Biochemist: The target is an HPF/RaiA family ribosome-associated protein from an Acidobacteriota bacterium, and the binder is an antibody Fv with a heavy chain (HC) and a light chain (LC).

Target sequence: MAKVTFTVNELHASDPGLAQELETEISSAAERSDPRRSLDCRILVDHDLEGRPARVRVQFERPGWVKSFGVSLNQPLSDVRQAAEGVLGSR

Starting antibody, VH as HC and VL as LC, each numbered straight along its own chain: VH: EVQLVESGGGLVQPGGSLRLSCAASGFTFSIHQMNWVRQAPGKGLEWVANIYSSRSSTYYVDSVRGRFTISRDNAKNSLYLQMNSLRAEDTAVYYCARISYKKQGTVQLTLDYWGQGTLVTVSS VL: DIQMTQSPSTLSASVGDRVTITCRASQSVGSWLAWYQQKPRKAPKLLIYKASTLESGVPSRFSGSGSGTEFTLTISSLQPDDFATYYCQQLLDPPYTFGGGTKVEIK

The predicted pose of the binder on its target:
């Protein structure tokens, strides 16, 4: 079974519903893509010119291995799921 | 205490429309995904639709896609199911259910609270 | 879509019996599986989540086991209150499909 540890999630303070939904989508994507490996994950938020959260950077980490992707916060959460599966299913 | 109360069920002819509502209380509605689940008389549970808390992302069972629309109004703590082009096979009790985020080690979803259901009967 | 198959569809047992219900997924769902109890004309009630974790307030005679594609709900000593229909559900990938149900009848 895949185990994802969220070491940083910057959304918890500003948008706790989205924070939980992203953790869930990433965890389910990890189970579907790479069920035998544990990994660490950081969810980082970039802000637009008005200072509003606009983009999520998702960084996966294991010893010797780092991959990341980004999606806009205004995109459907299915885009985040698909992006996570793409990154975790590569190599 | 968590409460989910469905309404809007009734008798309707095939091809007709109904709008179901689910009034939520006792929890922070705006941070929970919500589901509709139905059960035809004498039959098992069938998952129908899901809506995310903070975005308009939705999922539907194939048999209702294009006919049913799940929506929510977080200011009113309310979940809706607009049902169009109703068919006899849509006859069921419709339940509103809350998705709960369970985090004890690993993250997981579950349907931890359910309403009492509202009956929709589609008959000619 | 992930299909969930429960067996048996109906089960007759006596008070005090050990009851075992199985659920099979058409593809791995890891531990993303819940069990529900439903009594006639009532909404389902969550019993178990994460395949094996008891929901608060659920009697300890209920237990869940399994991961991947095969899952078991066990009632260690059947009580009259356990006369109900039981459903499994996968929550890994939408549609979040249920099993067909297992009706537990007391002899």
């Amino acid at each position: 079974m895949a185990k994802v540890t969220f070491t940083v999630n910057e959304l918890h303070a500003s948008d706790p519903g989205l924070a939980q939904e992203l953790e869930t989508e990433i965890s389910s994507a990890a189970e579907r893509s790479d069920p035998r490996r544990s990994l660490d994950c950081r969810i980082l938020v970039d802000h637009d010119l008005e200072g509003r959260p606009a983009r999520v950077r998702v960084q996966f980490e294991r010893p010797g291995w780092v991959k990341s992707f980004g999606v806009s916060l205004n995109q459907p959460l299915s885009d985040v799921r698909q992006a996570a599966e793409g990154v975790l299913g590569s190599r | 205490e968590v409460q989910l109360v469905e309404s809007g069920g009734g008798l309707v002819q095939p091809g007709g429309s109904l709008r179901l509502s689910c009034a939520a209380s006792g929890f922070t509605f705006s941070i929970h995904q919500m589901n509709w689940v139905r059960q035809a008389p004498g039959k098992g549970l069938e998952w129908v639709a899901n809506i995310y808390s903070s975005r308009s992302s939705t999922y539907y069972v194939d048999s209702v896609r294009g006919r049913f629309t799940i929506s929510r109004d977080n200011a009113k703590n309310s979940l809706y199911l607009q049902m169009n082009s109703l068919r006899a096979e849509d006859t069921a009790v419709y339940y509103c259910a809350r998705i709960s985020y369970k985090k004890q080690g690993t993250v997981q979803l579950t349907l931890d609270y359910w309403g009492q259901g509202t009956l929709v009967t589609v008959s000619s | 879509d992930i299909q969930m198959t429960q067996s048996p569809s109906t089960l007759s047992a006596s008070v005090g019996d050990r009851v075992t219900i199985t659920c099979r997924a058409s593809q791995s769902v890891g531990s993303w599986l819940a069990w529900y109890q439903q009594k006639p004309r009532k909404a389902p009630k969550l019993l178990i989540y994460k395949a094996s974790t008891l929901e608060s307030g659920v009697p300890s005679r209920f237990s869940g086991s399994g991961s991947g594609t095969e899952f078991t709900l066990t009632i260690s000593s059947l009580q009259p209150d356990d006369f109900a229909t039981y459903y499994c559900q996968q929550l890994l990938d939408p549609p979040y499909t249920f099993g067909g149900g297992t009706k537990v009848e007391i002899k």

Structures and verdicts alike are computed, resting on how a structure prediction model judges the interface, and nothing here is measured. First mutant: LC S28T+V29Y, both in CDR-L1. Is the binder improved?

Structural biologist: It appears not; predicted binding worsens by a large margin. In the starting design, our first reference, S28 and V29 only graze the target's E31. In the mutant, the model can't place the loop with confidence, so there are no new contacts to compare. Tyrosine is much larger than valine, and that added bulk may be what the loop can't absorb. The reference stays.

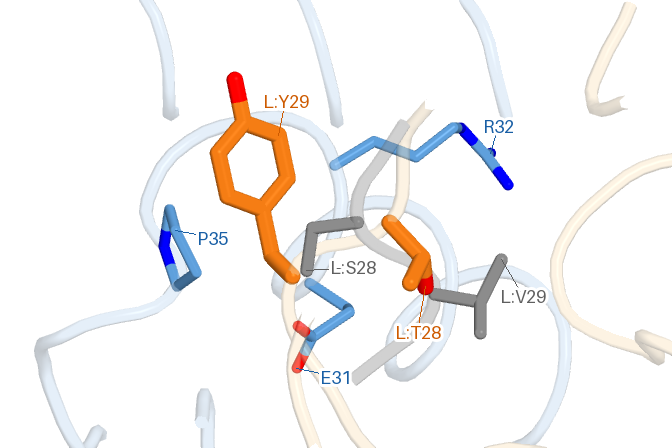
LC S28T+V29Y laid onto the earlier design's pose, near target residues E31, R32 and P35; old side chains are gray, new ones orange and the target's blue. Dashes in these pictures mark polar contacts in a single prediction; only those that persist from model to model count as bonds in the text.

Biochemist: What happens to affinity for the target when HC S57Y+V107K is introduced, one swap in CDR-H2 and one in CDR-H3?

Structural biologist: Predicted affinity falls, and far. S57 has only glancing contact with the target's P76 and L77, but V107 sits against F6, E23 and T24. With both swaps the predicted pose is no longer trustworthy. Lysine is longer than valine and charged, so it probably suits the space beside F6 poorly. The swaps came together, though, so neither can be blamed alone, and neither is kept.

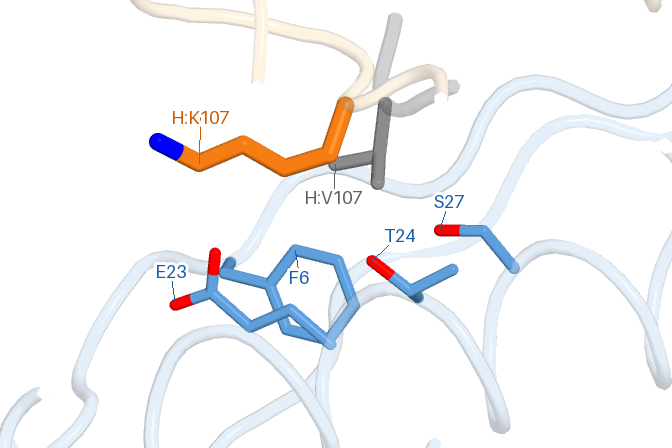
HC V107K near target residues F6, E23, T24 and S27.

Biochemist: Next, HC S53R in CDR-H2 with LC G30D in CDR-L1 and LC L92V in CDR-L3. Does the mutant bind more or less avidly?

Structural biologist: Far less avidly, by the prediction. S53 hydrogen-bonds to the target's E21 through both its backbone and its side chain. G30 brushes M1 and E31. L92 lies against S28, E31 and R32, and its backbone hydrogen-bonds to R32. None of this can be read reliably in the mutant. Arginine should attract E21, so charge alone doesn't account for the loss; its size may matter more. The reference is unchanged.

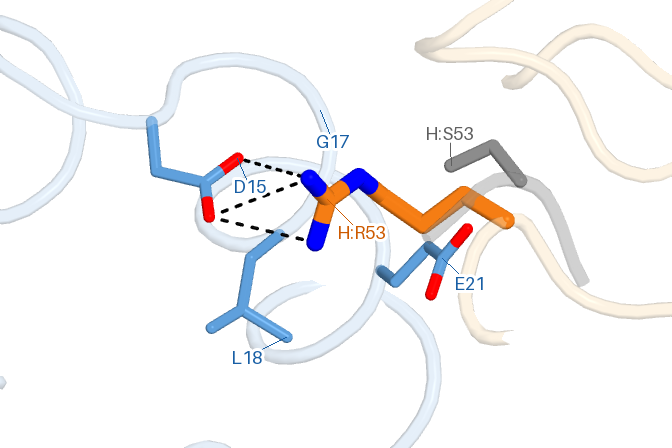
HC S53R near target residues D15, G17, L18 and E21.

Biochemist: Is binding preserved, improved or reduced following HC Y59L in CDR-H2 plus LC G30K in CDR-L1?

Structural biologist: Reduced, and strongly, in the model. Both positions are peripheral: Y59 just reaches the target's S78 and R81, and G30 just reaches M1 and E31. The mutant has no dependable pose. Lysine should be drawn to E31, so the contacts don't explain the size of the drop. Both swaps are dropped.

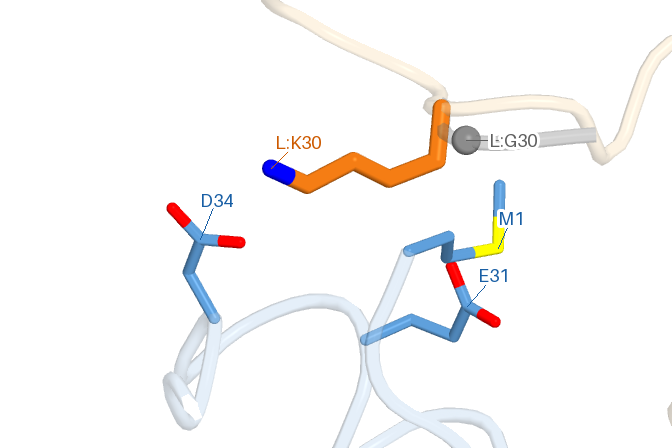
LC G30K near target residues M1, E31 and D34.

Biochemist: Does HC S53D+LC V29I, in CDR-H2 and CDR-L1, improve the binder?

Structural biologist: It appears not; binding is predicted to be far worse. S53 starts with its two kinds of hydrogen bond to the target's E21, while V29 only skims E31. The mutant's interface can't be modelled with confidence. Aspartate would set a negative charge beside E21, and repulsion is a plausible cause. The isoleucine swap came along too, so that remains an inference. We keep the reference.

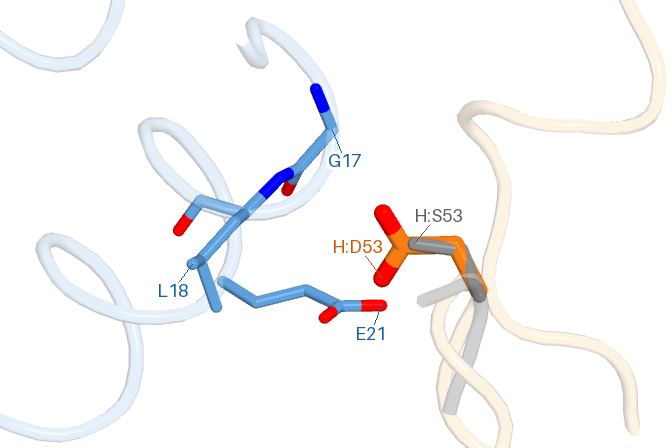
HC S53D laid onto the earlier design's pose, near target residues G17, L18 and E21.

Biochemist: And what happens to affinity with LC W32T+L92K, in CDR-L1 and CDR-L3?

Structural biologist: It falls a long way, by prediction. W32 covers the target's T24, S27 and S28, and L92 covers S28, E31 and R32. Once both are replaced, no reliable pose remains. Threonine can't offer tryptophan's broad aromatic surface, which may be part of the loss, but the pair can't be separated. Neither swap goes forward.

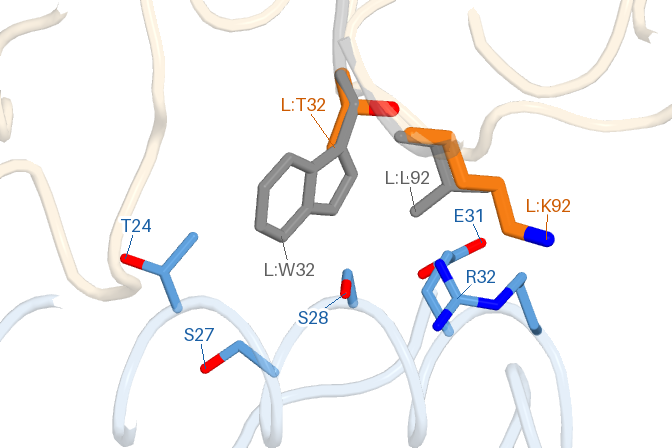
LC W32T+L92K laid onto the earlier design's pose, near target residues T24, S27, S28, E31 and R32.

Biochemist: Now HC I99L+K103L, both in CDR-H3. Does the mutant bind more or less avidly?

Structural biologist: More avidly, it seems; the prediction is plainly better, and this mutant becomes the reference. K103 had a salt bridge with the target's E23, and L103 merely grazes that residue. Position 99 has no steady target contact before or after. Elsewhere, HC V107 now also meets S27, LC W32 lets go of T24, and LC L92's backbone hydrogen bond moves from R32 to S28. Losing a salt bridge would not suggest a gain, so the contacts leave this one largely unexplained.

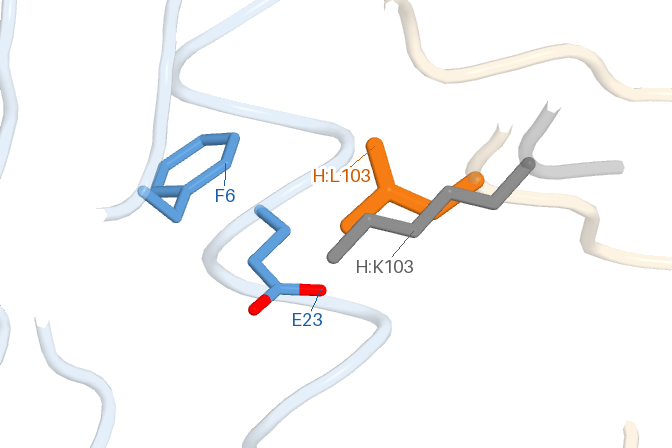
HC K103L near target residues F6 and E23.

Biochemist: On that reference, HC L103Y in CDR-H3 is joined by LC E55Q in CDR-L2 and LC P94M in CDR-L3. Is binding preserved, improved or reduced?

Structural biologist: Improved, again plainly, in the prediction, so all three swaps are carried forward. Y103's side chain hydrogen-bonds to the backbone of the target's V4, and its ring lies against F6. LC Q55 touches nothing steadily, just like E55, and LC M94 skims R81 much as P94 did. HC T106 loses its contact with K3. An aromatic side chain that can also hydrogen-bond seems well matched to F6 and the strand around it, though the three swaps were never separated.

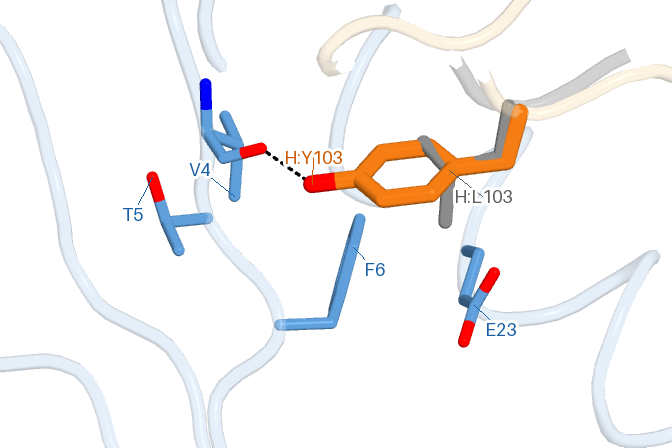
HC L103Y near target residues V4, T5, F6 and E23.

Biochemist: Is this reference improved by HC V107Q in CDR-H3 with LC D93E+M94A in CDR-L3?

Structural biologist: It appears not; predicted binding is far worse. V107 nestles against the target's E23, T24 and S27. D93 forms salt bridges with R32 and R81, and M94 is marginal at R81. The mutant gives no pose worth reading. Glutamine is longer and more polar than valine, so it may not fit that site. D93E keeps the charge but lengthens the side chain, and its share is unknown. The reference holds.

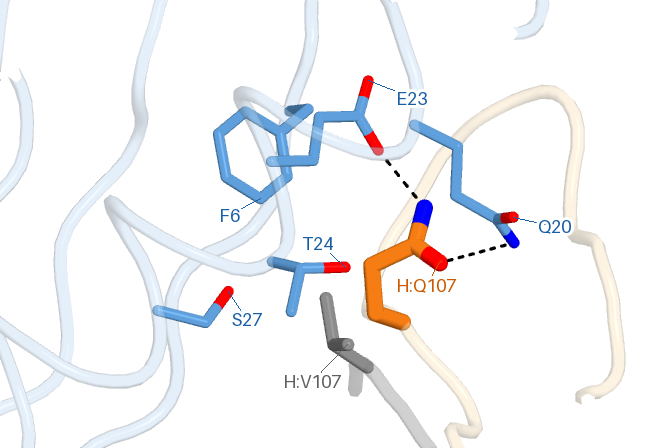
HC V107Q near target residues F6, Q20, E23, T24 and S27.

Biochemist: What happens to affinity with HC T110M in CDR-H3 and LC S28G in CDR-L1?

Structural biologist: Predicted affinity rises, a plain gain, and the mutant is the new reference. Neither position explains it directly: 110 has no steady target contact with either residue, and G28 gives up the slight touch S28 had on E31. The gains are elsewhere, where HC Y101 packs against E23 and HC Y103's side chain also hydrogen-bonds to the backbone of F6. Glycine may let CDR-L1 settle differently, but that is only a guess.

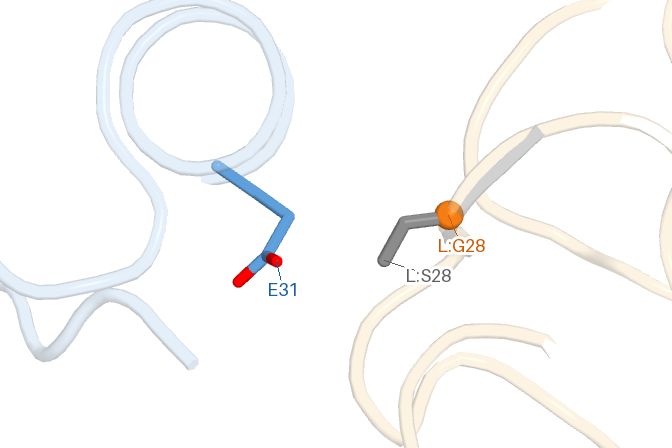
LC S28G near target residue E31.

Biochemist: Take HC V107H in CDR-H3 with LC S31V+W32H in CDR-L1. More or less avid?

Structural biologist: Far less avid, as predicted, even though this mutant keeps a readable pose. H107 still meets the target's T24 and S27 and hydrogen-bonds to S27, but it loses E23. V31 stays on M1, as S31 did. H32 swaps tryptophan's packing on S27 and S28 for a hydrogen bond to E31. LC D93 gains a salt bridge with R32, while HC Y103 loses its bond to F6's backbone. Histidine's smaller, more polar ring probably covers less than tryptophan's. The reference stays.

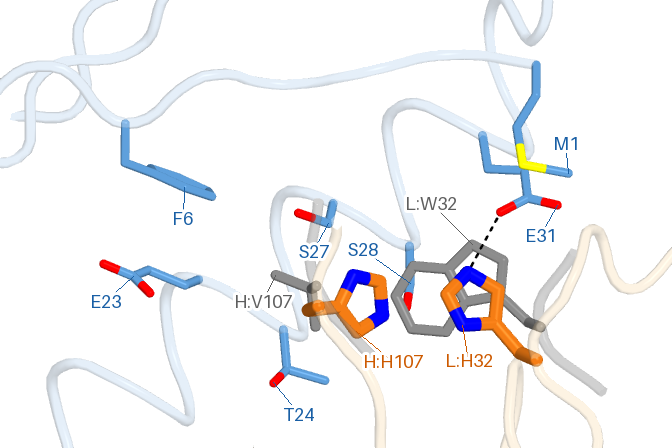
HC V107H and LC W32H near target residues M1, F6, E23, T24, S27, S28 and E31.

Biochemist: Is binding preserved, improved or reduced by HC T106G in CDR-H3 plus LC M94P in CDR-L3?

Structural biologist: Reduced, plainly though not drastically, in the prediction. In the reference T106 is back against the target's K3, and G106 has no side chain to put there, which may be the cost. P94 grazes R81 just as M94 does. LC D93 picks up a salt bridge with R32, but HC Q33 loses its packing on E21. Neither swap is kept.

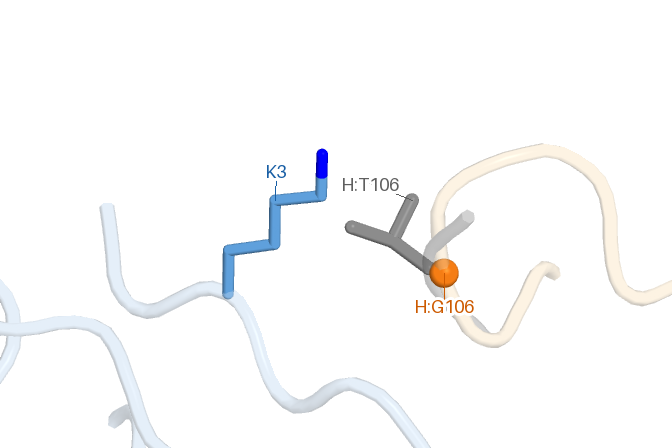
HC T106G near target residue K3.

Biochemist: Does HC V107F+LC L92S, in CDR-H3 and CDR-L3, improve the binder?

Structural biologist: It appears not; binding is predicted to worsen greatly. V107 contacts the target's E23, T24 and S27, and L92 packs on S28, E31 and R32 with a backbone hydrogen bond to S28. The model loses its grip on the pose. Phenylalanine is as greasy as valine but much bigger, so size may be the problem there. Serine, meanwhile, gives up leucine's bulk, and the two effects can't be told apart. The reference is untouched.

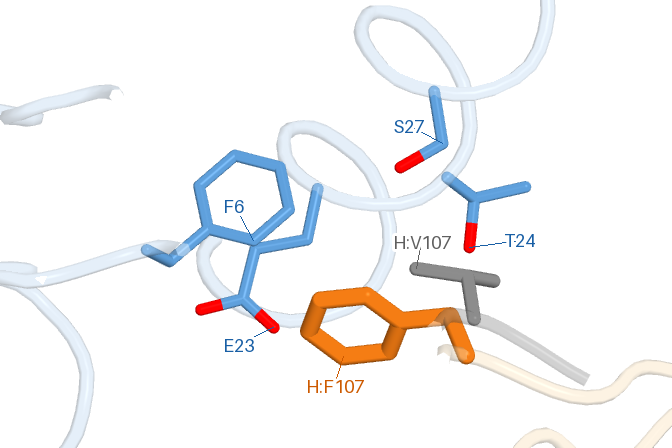
HC V107F laid onto the earlier design's pose, near target residues F6, E23, T24 and S27.

Biochemist: What does HC S53K+V107Y, in CDR-H2 and CDR-H3, do to affinity?

Structural biologist: It falls sharply, the model predicts. S53's hydrogen bonds to the target's E21 and V107's packing on E23, T24 and S27 are both put at risk, and no confident arrangement replaces them. Lysine could attract E21, yet the mutant still fails to gain. Both newcomers are much larger than the residues they replace, which may be the common thread. We stay with the reference.

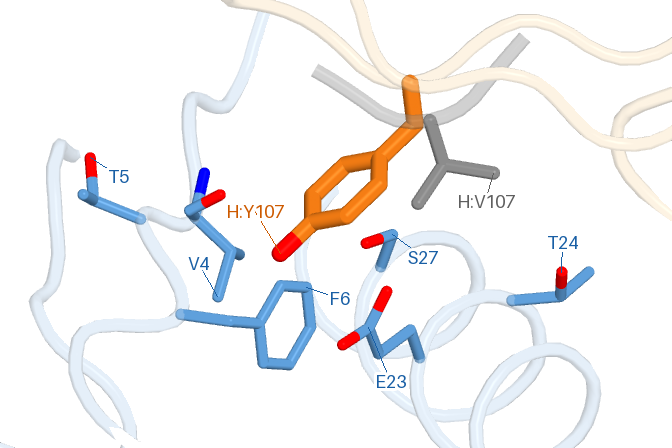
HC V107Y laid onto the earlier design's pose, near target residues V4, T5, F6, E23, T24 and S27.

Biochemist: HC I31L in CDR-H1 with LC M94I in CDR-L3: more or less avid?

Structural biologist: Less avid, it seems, by a plain margin in the prediction. I31 rests on the target's G17, whereas L31 shifts to P16. I94 brushes R81 as M94 does, and LC D93 adds a salt bridge with R32. Leucine is as greasy as isoleucine but branches differently, so shape may matter at 31. The M94I swap leaves that open, and the reference remains.

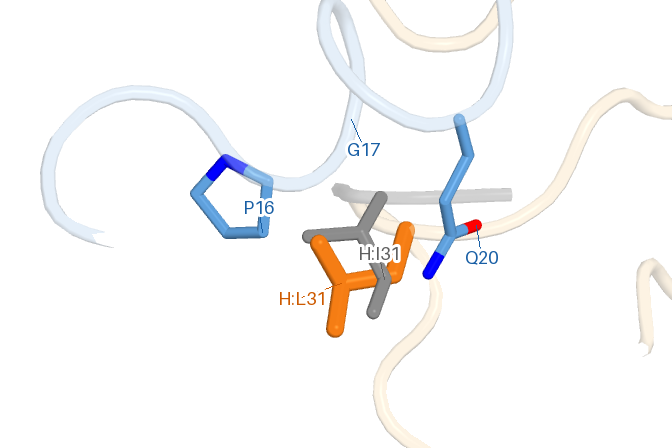
HC I31L near target residues P16, G17 and Q20.

Biochemist: Is binding preserved, improved or reduced following HC Y103K+V107F in CDR-H3 and LC L92Y in CDR-L3?

Structural biologist: Reduced, by a large predicted margin. Y103 packs on the target's F6 and its side chain hydrogen-bonds to the backbone of V4 and F6. V107 and L92 hold their usual places on E23, T24 and S27, and on S28, E31 and R32. Changing all three leaves no believable pose. Lysine has no ring to set against F6, a likely cost, but the blame can't be divided. None is carried forward.

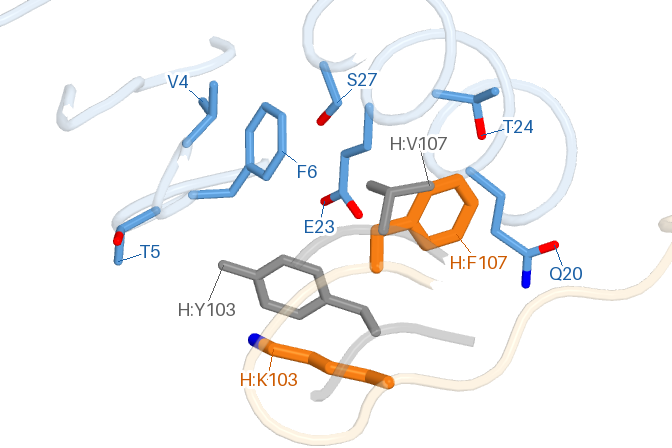
HC Y103K+V107F laid onto the earlier design's pose, near target residues V4, T5, F6, Q20, E23, T24 and S27.

Biochemist: Is the binder improved by HC R55Y in CDR-H2, HC T106Y in CDR-H3 and LC L92H in CDR-L3?

Structural biologist: It appears not; predicted binding is far worse. R55's side chain hydrogen-bonds to the backbone of the target's L73, T106 packs on K3, and L92 packs on S28, E31 and R32. The mutant's pose is too uncertain to show what survives. Tyrosine is shorter than arginine and may not reach L73 in the same way. With three contact residues changed at once, that is one possibility among several. The reference stands.

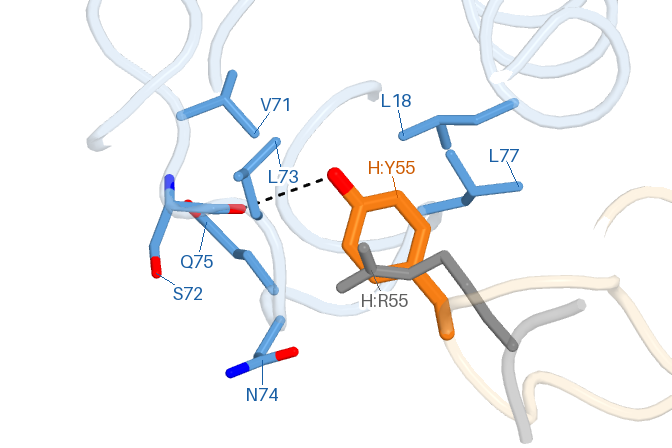
HC R55Y near target residues L18, V71, S72, L73, N74, Q75 and L77.

Biochemist: What happens to affinity with HC Y52W in CDR-H2 and LC W32F in CDR-L1?

Structural biologist: It falls far, in the prediction. Y52 packs on the target's E21, E25 and L77 and hydrogen-bonds to E25, while W32 packs on S27 and S28. The mutant yields no firm pose. Both swaps keep an aromatic ring but change its size, so aromaticity alone may not be enough at these positions. Neither is adopted.

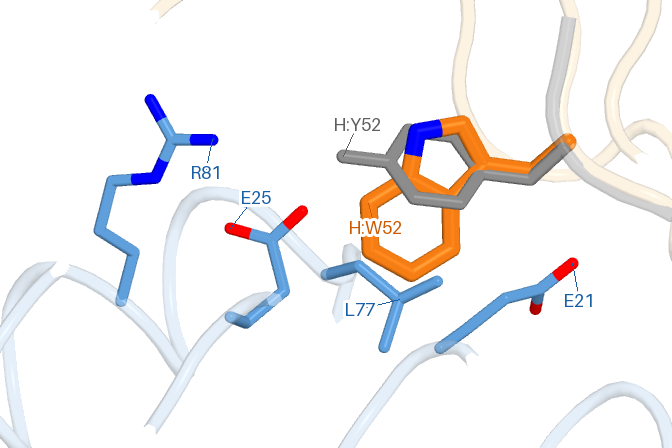
HC Y52W laid onto the earlier design's pose, near target residues E21, E25, L77 and R81.

Biochemist: So which design stands as the overall best?

Structural biologist: The mutant that brought in HC T110M+LC S28G. Against the starting antibody it carries HC I99L+K103Y+T110M and LC S28G+E55Q+P94M, and it is predicted to be far better.

Final design: VH: EVQLVESGGGLVQPGGSLRLSCAASGFTFSIHQMNWVRQAPGKGLEWVANIYSSRSSTYYVDSVRGRFTISRDNAKNSLYLQMNSLRAEDTAVYYCARLSYKYQGTVQLMLDYWGQGTLVTVSS VL: DIQMTQSPSTLSASVGDRVTITCRASQGVGSWLAWYQQKPRKAPKLLIYKASTLQSGVPSRFSGSGSGTEFTLTISSLQPDDFATYYCQQLLDMPYTFGGGTKVEIK

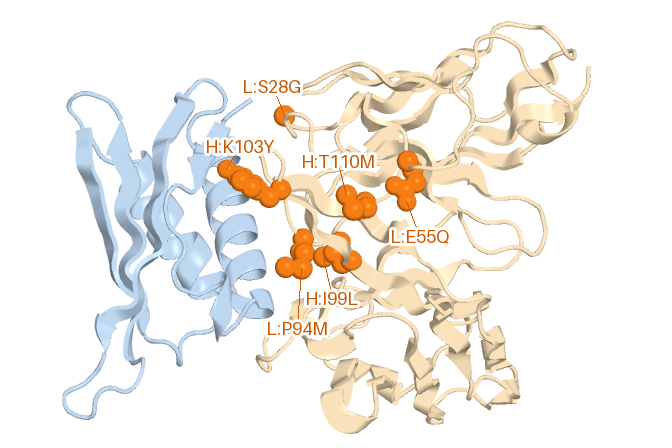
The whole final complex, with the target pale blue, the binder pale orange and the side chains that differ from the start shown as orange spheres.

Biochemist: What does this target want from a binder, then?

Structural biologist: The predictions favor a compact, greasy residue at HC 107, against E23, T24 and S27. Lysine, glutamine, histidine, phenylalanine and tyrosine all ranked far worse there, always alongside other swaps. At HC 103 they favor tyrosine, which pairs a ring with F6 and hydrogen-bonds to the strand backbone. Leucine also beat lysine there, so the salt bridge to E23 looks dispensable.

At HC 53, beside E21, a small polar serine is favored over arginine, lysine or aspartate. HC Y52 and R55 look worth keeping for E25 and L73, and HC T106 for K3, where both glycine and tyrosine came with losses. On the light chain, the predictions favor tryptophan at 32 and leucine at 92, facing the helix from S27 to R32, with an acidic D93 for R32 and R81.

What to avoid is bulk or charge at the tight serine and valine sites, and changing several contact residues at once. Most of these swaps traveled in company, so each lesson is a lead to test one swap at a time.